# Editing a minibinder against Gar1

The target was the H/ACA RNA-protein complex protein Gar1 from Thermoprotei.

Target sequence: MRRLGYFIHRSSTGKLVVKLVSPRPPKIGVRVLNSKGRVVGRVIDVIGPVRSPYAIIKPTLSGVKLREYEELYLK

Starting 82-residue binder: MERYIVDGRIVEADAEQDGDSLIVTIRYGDRTATLFVEPGEQPELEYTTRDGRVLTAPFYYRPGVPDLEELVRVLATFIDEQ

The predicted pose of the binder on its target:
Amino acid sequence: MRRLGYFIHRSSTGKLVVKLVSPRPPKIGVRVLNSKGRVVGRVIDVIGPVRSPYAIIKPTLSGVKLREYEELYLK
Amino acid sequence: MERYIVDGRIVEADAEQDGDSLIVTIRYGDRTATLFVEPGEQPELEYTTRDGRVLTAPFYYRPGVPDLEELVRVLATFIDEQ
């Protein structure tokens, strides 16, 4: 698994805001994994400064719980 | 302006459409940031650092894809680090 970034916030509509570890953003639609290799959602957008981008993730709805600054991954 | 709570802090935000251009302004404490979105151009963020400097940065943003709250949360998180 490759490192994606760190979980920062959940929006009021349930979207996950993730600070990326690389300025090279992921492709829209890719699956996002936790450290155990379980899918937690998909990338739906990339926003933020070009040199410090953030990913917006649509989570799977089945009770996804994330700790502040929890590291997330790509396959 | 709409108000959001990000990490226990109040963030005020306004989005103003002017023809095909969009200007999003946030206030984060005594600091501000303004995102300028023009058709066919790279969006640009203008923001104030903790030491009072005004800087600009190219910015990823596609109007209508993320909602305003998601943009506000990203802006607030970034500005808090500056």

Every structure and binding effect below was computed rather than measured.

## 1. Asp7Glu and Arg62Glu

The starting design was the first template. Its loop residue Asp7 hydrogen-bonded to target His9, while Arg62 bonded to target Ile44's backbone and formed a salt bridge with Asp45. Predicted affinity after Asp7Glu and Arg62Glu stood far below the template's. All these bonds disappeared, and Glu7, like its predecessor, lay near the target's negative Glu68. Reversing the charge opposite target Asp45 was probably costly.

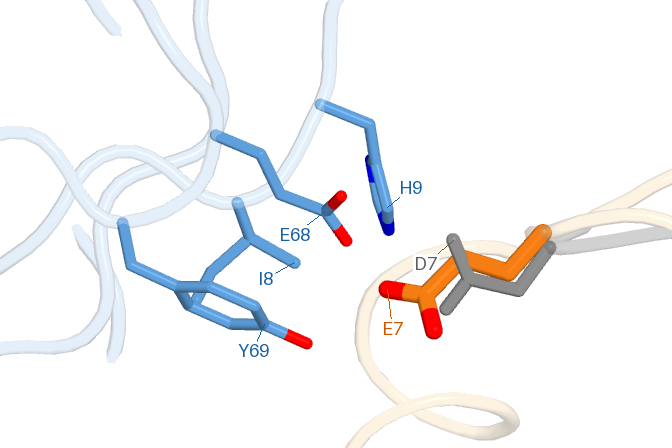
Asp7Glu near target His9 and Glu68, with the old side chain gray, the new one orange and target residues blue. Dashes in these pictures mark polar contacts in a single prediction; only those that persist from model to model count as bonds in the text.

## 2. Glu70Tyr and Glu81Gln

In the binder's helix, Glu70 lay against target Lys15 and Ile56, and Glu81 paired with target Lys19. Compared with the template, the binder carrying Glu70Tyr and Glu81Gln showed a large predicted loss of affinity. Tyr70 added contacts with target Ser11 and Thr13, but Gln81 disengaged and binder Asp7 lost its hydrogen bond. Removing negative charges beside lysines may have outweighed the additions.

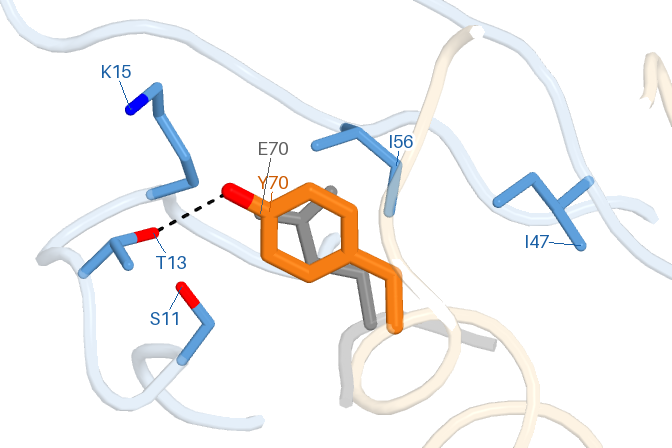
Glu70Tyr with target Ser11, Thr13, Lys15 and Ile56.

## 3. Glu69Leu and Glu70Trp

Binder Glu69 touched target Ser11 and hydrogen-bonded to Ser12, next to Glu70's contacts with target Lys15 and Ile56. The Glu69Leu/Glu70Trp variant's modelled grip was much looser than before. No reliable binding arrangement emerged, suggesting that hydrophobic side chains suited this polar patch poorly.

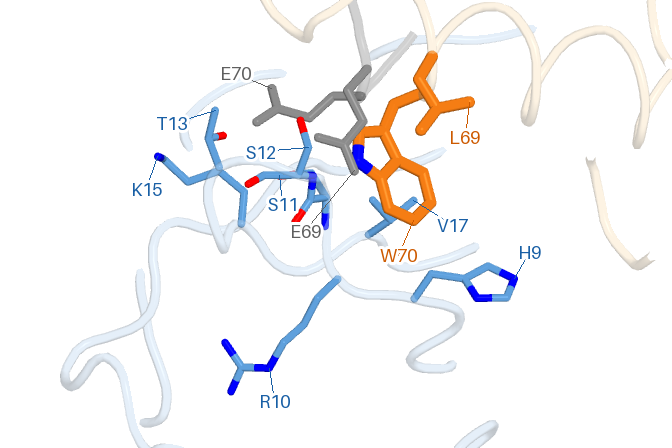
Glu69Leu and Glu70Trp with target Ser11, Ser12 and Lys15.

## 4. Glu69Phe and Arg73Trp

Glu69Phe replaced the binder's link to target Ser12, and Arg73Trp replaced a helix residue resting on target His9 and Ser11. The computed binding call was much weakened relative to the template. Trp73 reached target Ile8, His9 and Val17, but Phe69 retained only Ser11, and binder Thr77 left target Tyr54. Lost hydrogen bonds and crowding by the rings were both plausible causes.

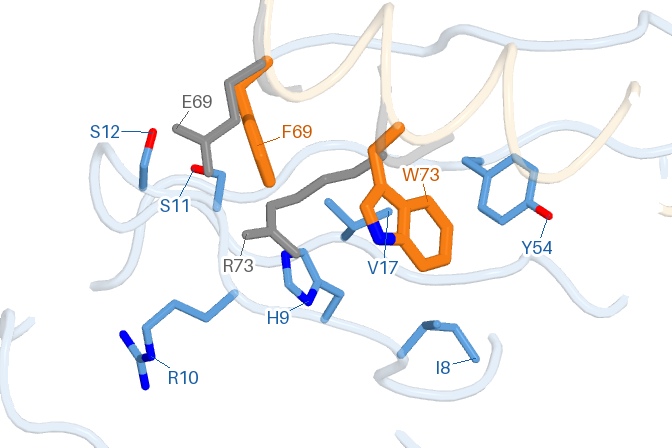
Arg73Trp and Glu69Phe with target Ile8, His9, Ser11, Ser12 and Val17.

## 5. Asp7Thr and Leu71Met

Binder Asp7 bonded to target His9, and Leu71 in the helix grazed target Ile47. The Asp7Thr/Leu71Met variant, built from the template, was the weaker predicted binder. Met71 settled against Ile47 and Thr7 only brushed His9. Binder Thr77 and Phe78 gained hydrogen bonds, while Glu70 left target Lys15. These mixed changes offered no clear explanation.

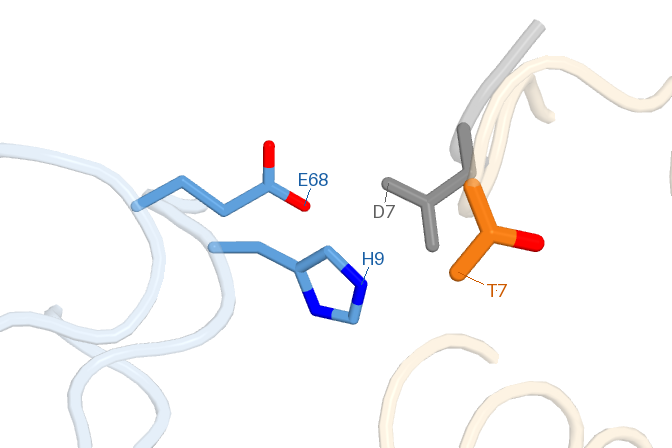
Asp7Thr with target His9 and Glu68.

## 6. Tyr60Trp and Leu71Phe

The binder's loop residue Tyr60 nestled among target Pro25, Val46, Ile47, Val50 and Pro53, its backbone bonded to Gly48. Binder Leu71 skimmed the same Ile47. Predicted affinity after Tyr60Trp and Leu71Phe fell far below the template's. The binder could not be placed with confidence, perhaps because the larger side chains overfilled this hydrophobic area.

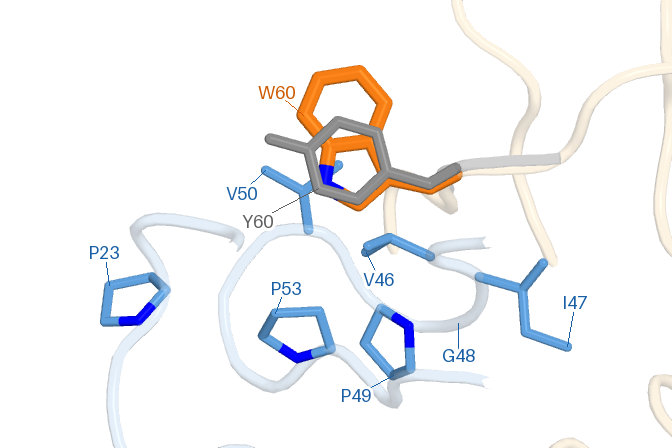
Tyr60Trp with target Val46, Ile47, Gly48, Val50 and Pro53.

## 7. Glu69Val and Glu81Val

These edits replaced the binder glutamates bonded to target Ser12 and Lys19. Against the template, the variant showed a large loss of computed affinity. Val69 scarcely reached Ser12, and Val81 had no lasting partner. Binder Asp67 took up a bond to Ser12, but this apparently could not make up for the missing carboxylates.

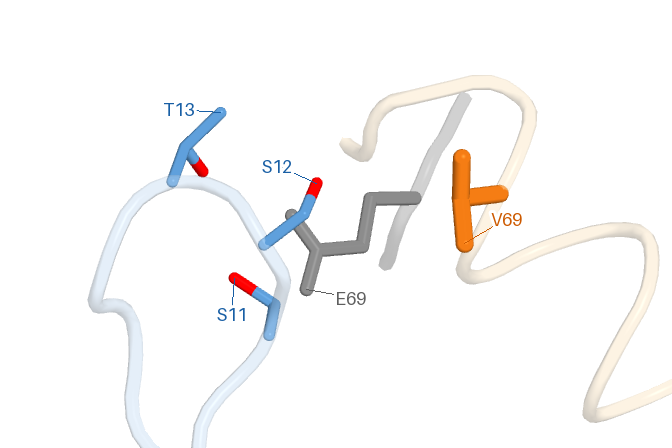
Glu69Val with target Ser11, Ser12 and Thr13.

## 8. Thr77Phe and Glu81Tyr

Near the helix's end, binder Thr77 touched target Tyr54 and Glu81 paired with target Lys19. The Thr77Phe/Glu81Tyr variant's predicted grip was looser than before. Phe77 spread across target Ile8, Tyr54 and Tyr69, while Tyr81 found no stable contact. The lost salt bridge may have cost more than the ring supplied.

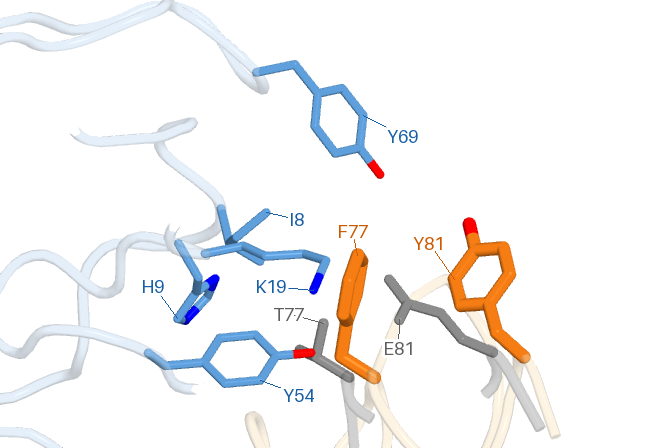
Thr77Phe and Glu81Tyr with target Ile8, Lys19, Tyr54 and Tyr69.

## 9. Arg73Val and Phe78Tyr

In the helix, binder Arg73 lay over target His9 and Ser11, and Phe78 over target Pro49 and Ser52. With Arg73Val and Phe78Tyr, the computed binding call improved, and this variant became the template.

Val73 met target His9 and Val17, while Tyr78 kept the old ring's partners. Binder Asp67 gained a salt bridge to target Lys15, and Glu69 bonded to target His9 as binder Asp7 released it. Compact, uncharged valine may have let the neighboring acids settle closer, though neither edit was tested alone.

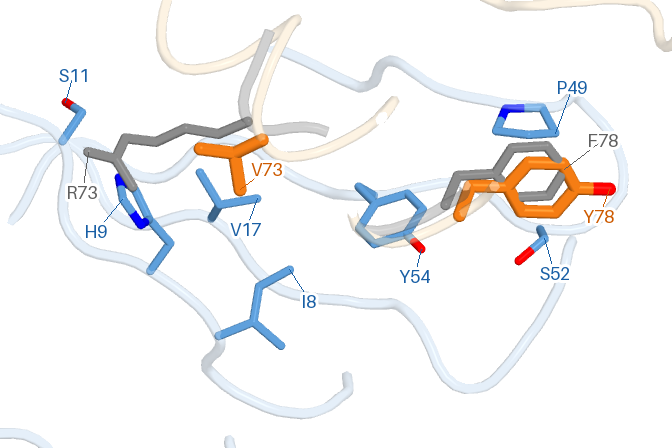
Arg73Val and Phe78Tyr with target His9, Val17, Pro49 and Ser52.

## 10. Val11Ala and Pro58Phe

Both edits fell in binder strands. Val11 had no persistent target contact, whereas Pro58 touched target Val50 and shared a backbone hydrogen bond with it. The Val11Ala/Pro58Phe variant was a stronger predicted binder than the template and replaced it. Ala11 stayed out of the interface and Phe58 kept the same interactions, so the contacts did not explain the gain.

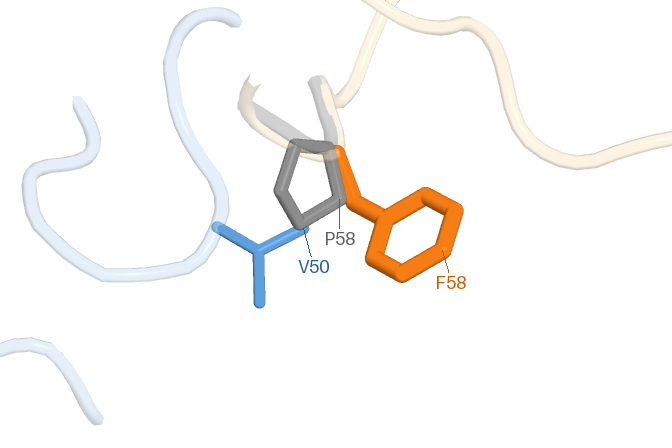
Pro58Phe beside target Val50.

## 11. Asp7Lys and Phe59Thr

Binder Asp7 sat near the like-charged target Glu68, and the loop residue Phe59 covered target Gly48 and Pro49. Modelled affinity after Asp7Lys and Phe59Thr stood far below the template's. Lys7 only grazed target Tyr69, forming no salt bridge. Thr59 kept its partners, but binder Phe58 stopped resting against target Val50. The aromatic ring at 59 may have supported this stretch.

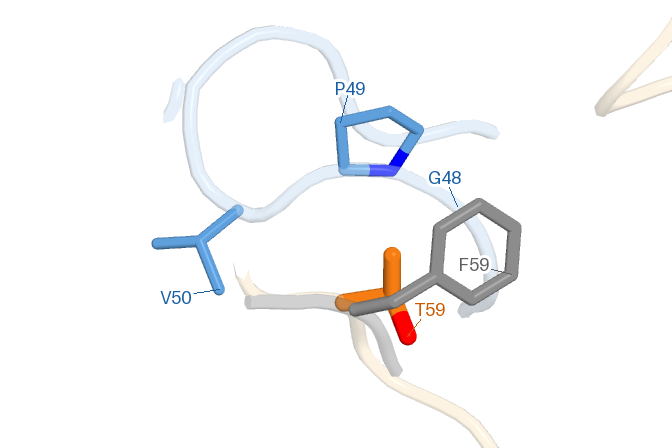
Phe59Thr with target Gly48, Pro49 and Val50.

## 12. Asp7Tyr and Tyr60Leu

Binder Asp7 still neighbored target Glu68, while Tyr60 lay among target Val46, Ile47, Val50 and Pro53 and bonded to Gly48. Relative to the template, Asp7Tyr with Tyr60Leu brought a large predicted loss of affinity. The binder shifted, neither new residue held a contact, and binder Arg62 lost its salt bridge. Tyr60 had probably served as an anchor.

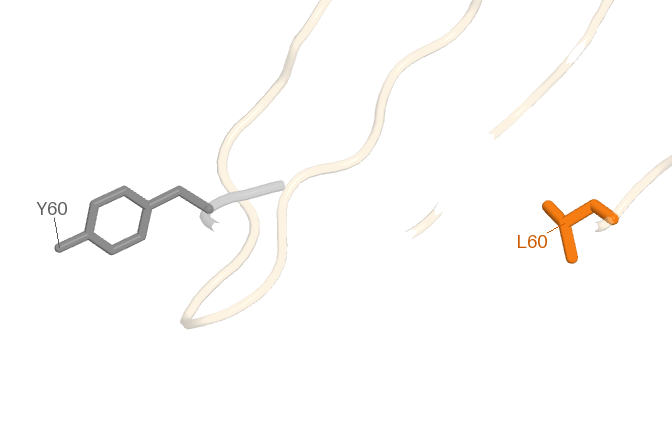
Tyr60Leu, with the old binder laid onto the new pose and no target residue close enough to draw.

## 13. Asp67Leu and Leu71Met

The binder's loop residue Asp67 bonded to target Thr13 and paired with Lys15, while binder Leu71 lightly touched target Ile47. The Asp67Leu/Leu71Met variant's computed grip was far looser than before, with no dependable binding position. Since Met71 had allowed one in variant 5, losing the aspartate's polar bonds seemed the likelier cause.

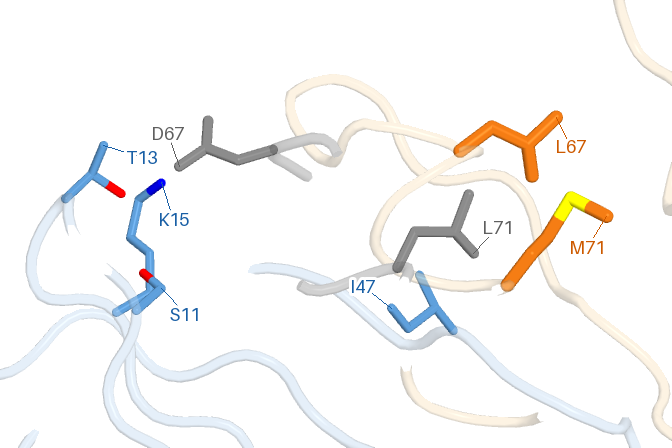
Asp67Leu and Leu71Met, laid onto the earlier design's pose, with target Thr13, Lys15 and Ile47.

## 14. Glu69Asp and Glu70Lys

Binder Glu69 now bonded to target His9 and Ser12. Binder Glu70 bonded to target Ser11, paired with Lys15, and touched Val17 and Ile56. For Glu69Asp with Glu70Lys, the predicted binding call was sharply weakened, and no trustworthy complex emerged. Lys70 probably repelled target Lys15, and the shorter Asp69 may have fallen short of its partners.

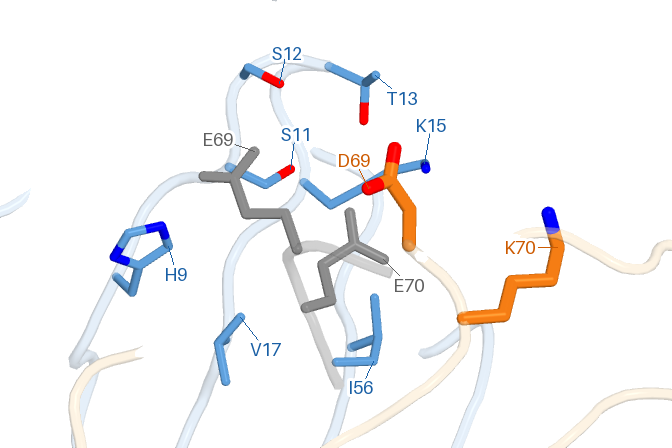
Glu70Lys and Glu69Asp, laid onto the earlier design's pose, with target His9, Ser11, Ser12 and Lys15.

## 15. Tyr60Met and Val73Ile

Binder Tyr60 occupied the hydrophobic patch around target Ile47, and Val73 touched target His9 and Val17. Built from the template, the Tyr60Met/Val73Ile variant was the weaker binder in the prediction. Met60 kept the backbone bond and most neighbors but lost target Val46. Ile73 added target Ser11, while binder Asp67 lost its polar bonds and Glu69 released His9. Even slight extra bulk at 73 may have disturbed these acids.

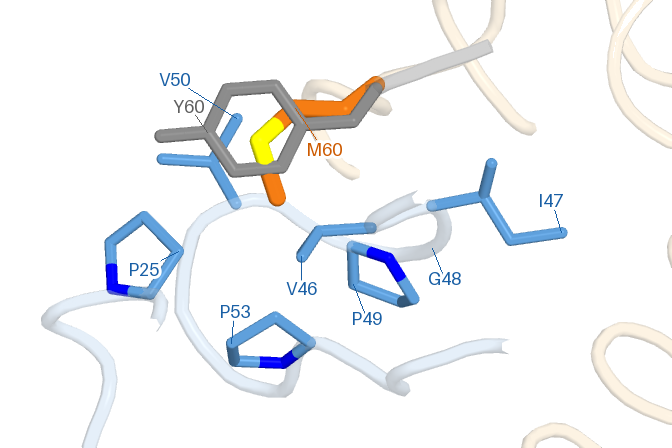
Tyr60Met with target Val46, Ile47, Gly48, Val50 and Pro53.

## 16. Gln42Asn and Phe59His

In the binder's loops, Gln42 brushed target Val50 and Phe59 lay over target Gly48 and Pro49. Expected affinity after Gln42Asn and Phe59His stood far below the template's. The binder moved: Asn42 lost contact, His59 bonded to Gly48's backbone and touched Val50, and binder Phe58 lost its hold on Val50. The smaller, polar ring may have upset the backbone alignment.

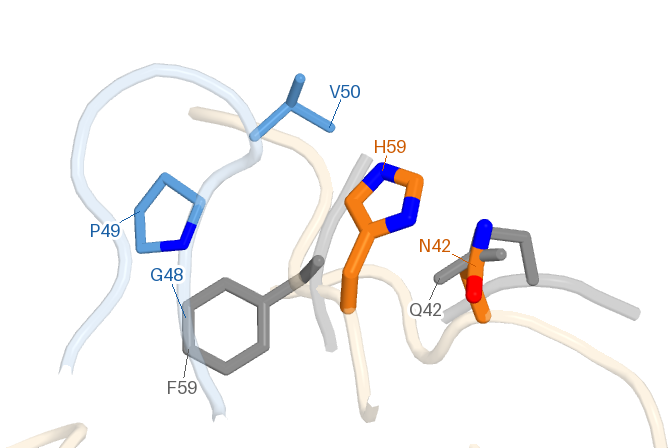
Phe59His and Gln42Asn with target Gly48, Pro49 and Val50.

## 17. Phe59Leu and Val73Gln

Binder Phe59 covered target Gly48 and Pro49, and Val73 met target His9 and Val17. Compared with the template, the binder carrying Phe59Leu and Val73Gln showed a large predicted loss of affinity. Leu59 kept its partners, but Gln73 traded Val17 for target Ser11. Binder Asp67 lost its salt bridge and Glu69 its bond to His9, again suggesting that a longer residue at 73 interfered with them.

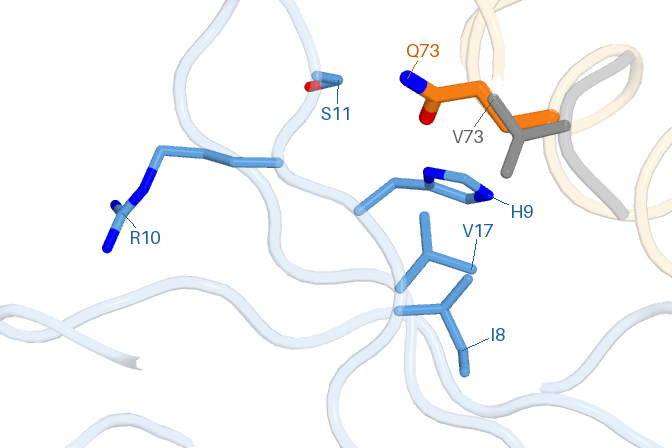
Val73Gln with target His9, Ser11 and Val17.

## What the predictions favored

Variant 10 was the best overall, predicted to bind far better than the start and with a confidently modelled interface. It carried Val11Ala, Pro58Phe, Arg73Val and Phe78Tyr.

Final sequence: MERYIVDGRIAEADAEQDGDSLIVTIRYGDRTATLFVEPGEQPELEYTTRDGRVLTAFFYYRPGVPDLEELVVVLATYIDEQ

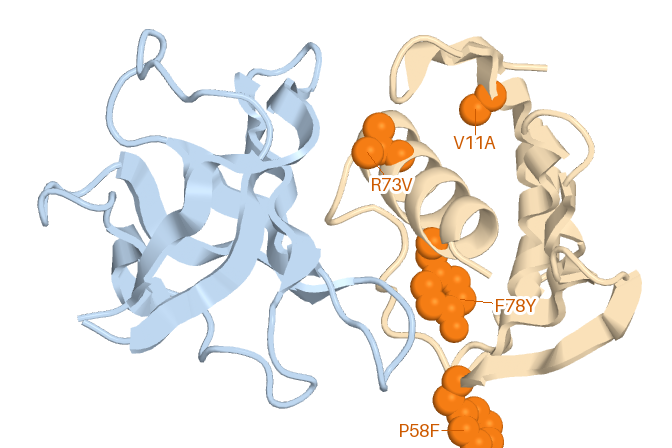
The final complex, with the target pale blue, the binder pale orange and side chains that differ from the start as orange spheres.

Because edits came in pairs, preferences at single positions remained inferences. Along the target's Val46 to Pro53 stretch, the predictions favored aromatics at binder positions 58 to 60, especially Phe59 and Tyr60, with backbone bonds from 58 and 60 to target Val50 and Gly48. Binder Val74 and Tyr78 extended this packing.

They also favored complementary polar groups: binder Asp67 and Glu70 by target Lys15, Glu69 by His9 and Ser12, Glu81 by Lys19, and Arg62 by Asp45. Position 73 did best with a small hydrophobic valine against target His9 and Val17.

The changes to avoid were removing or reversing those charges, replacing Phe59 or Tyr60, and putting anything larger than valine at 73. Extra hydrophobic contact never made up for a lost salt bridge in these predictions.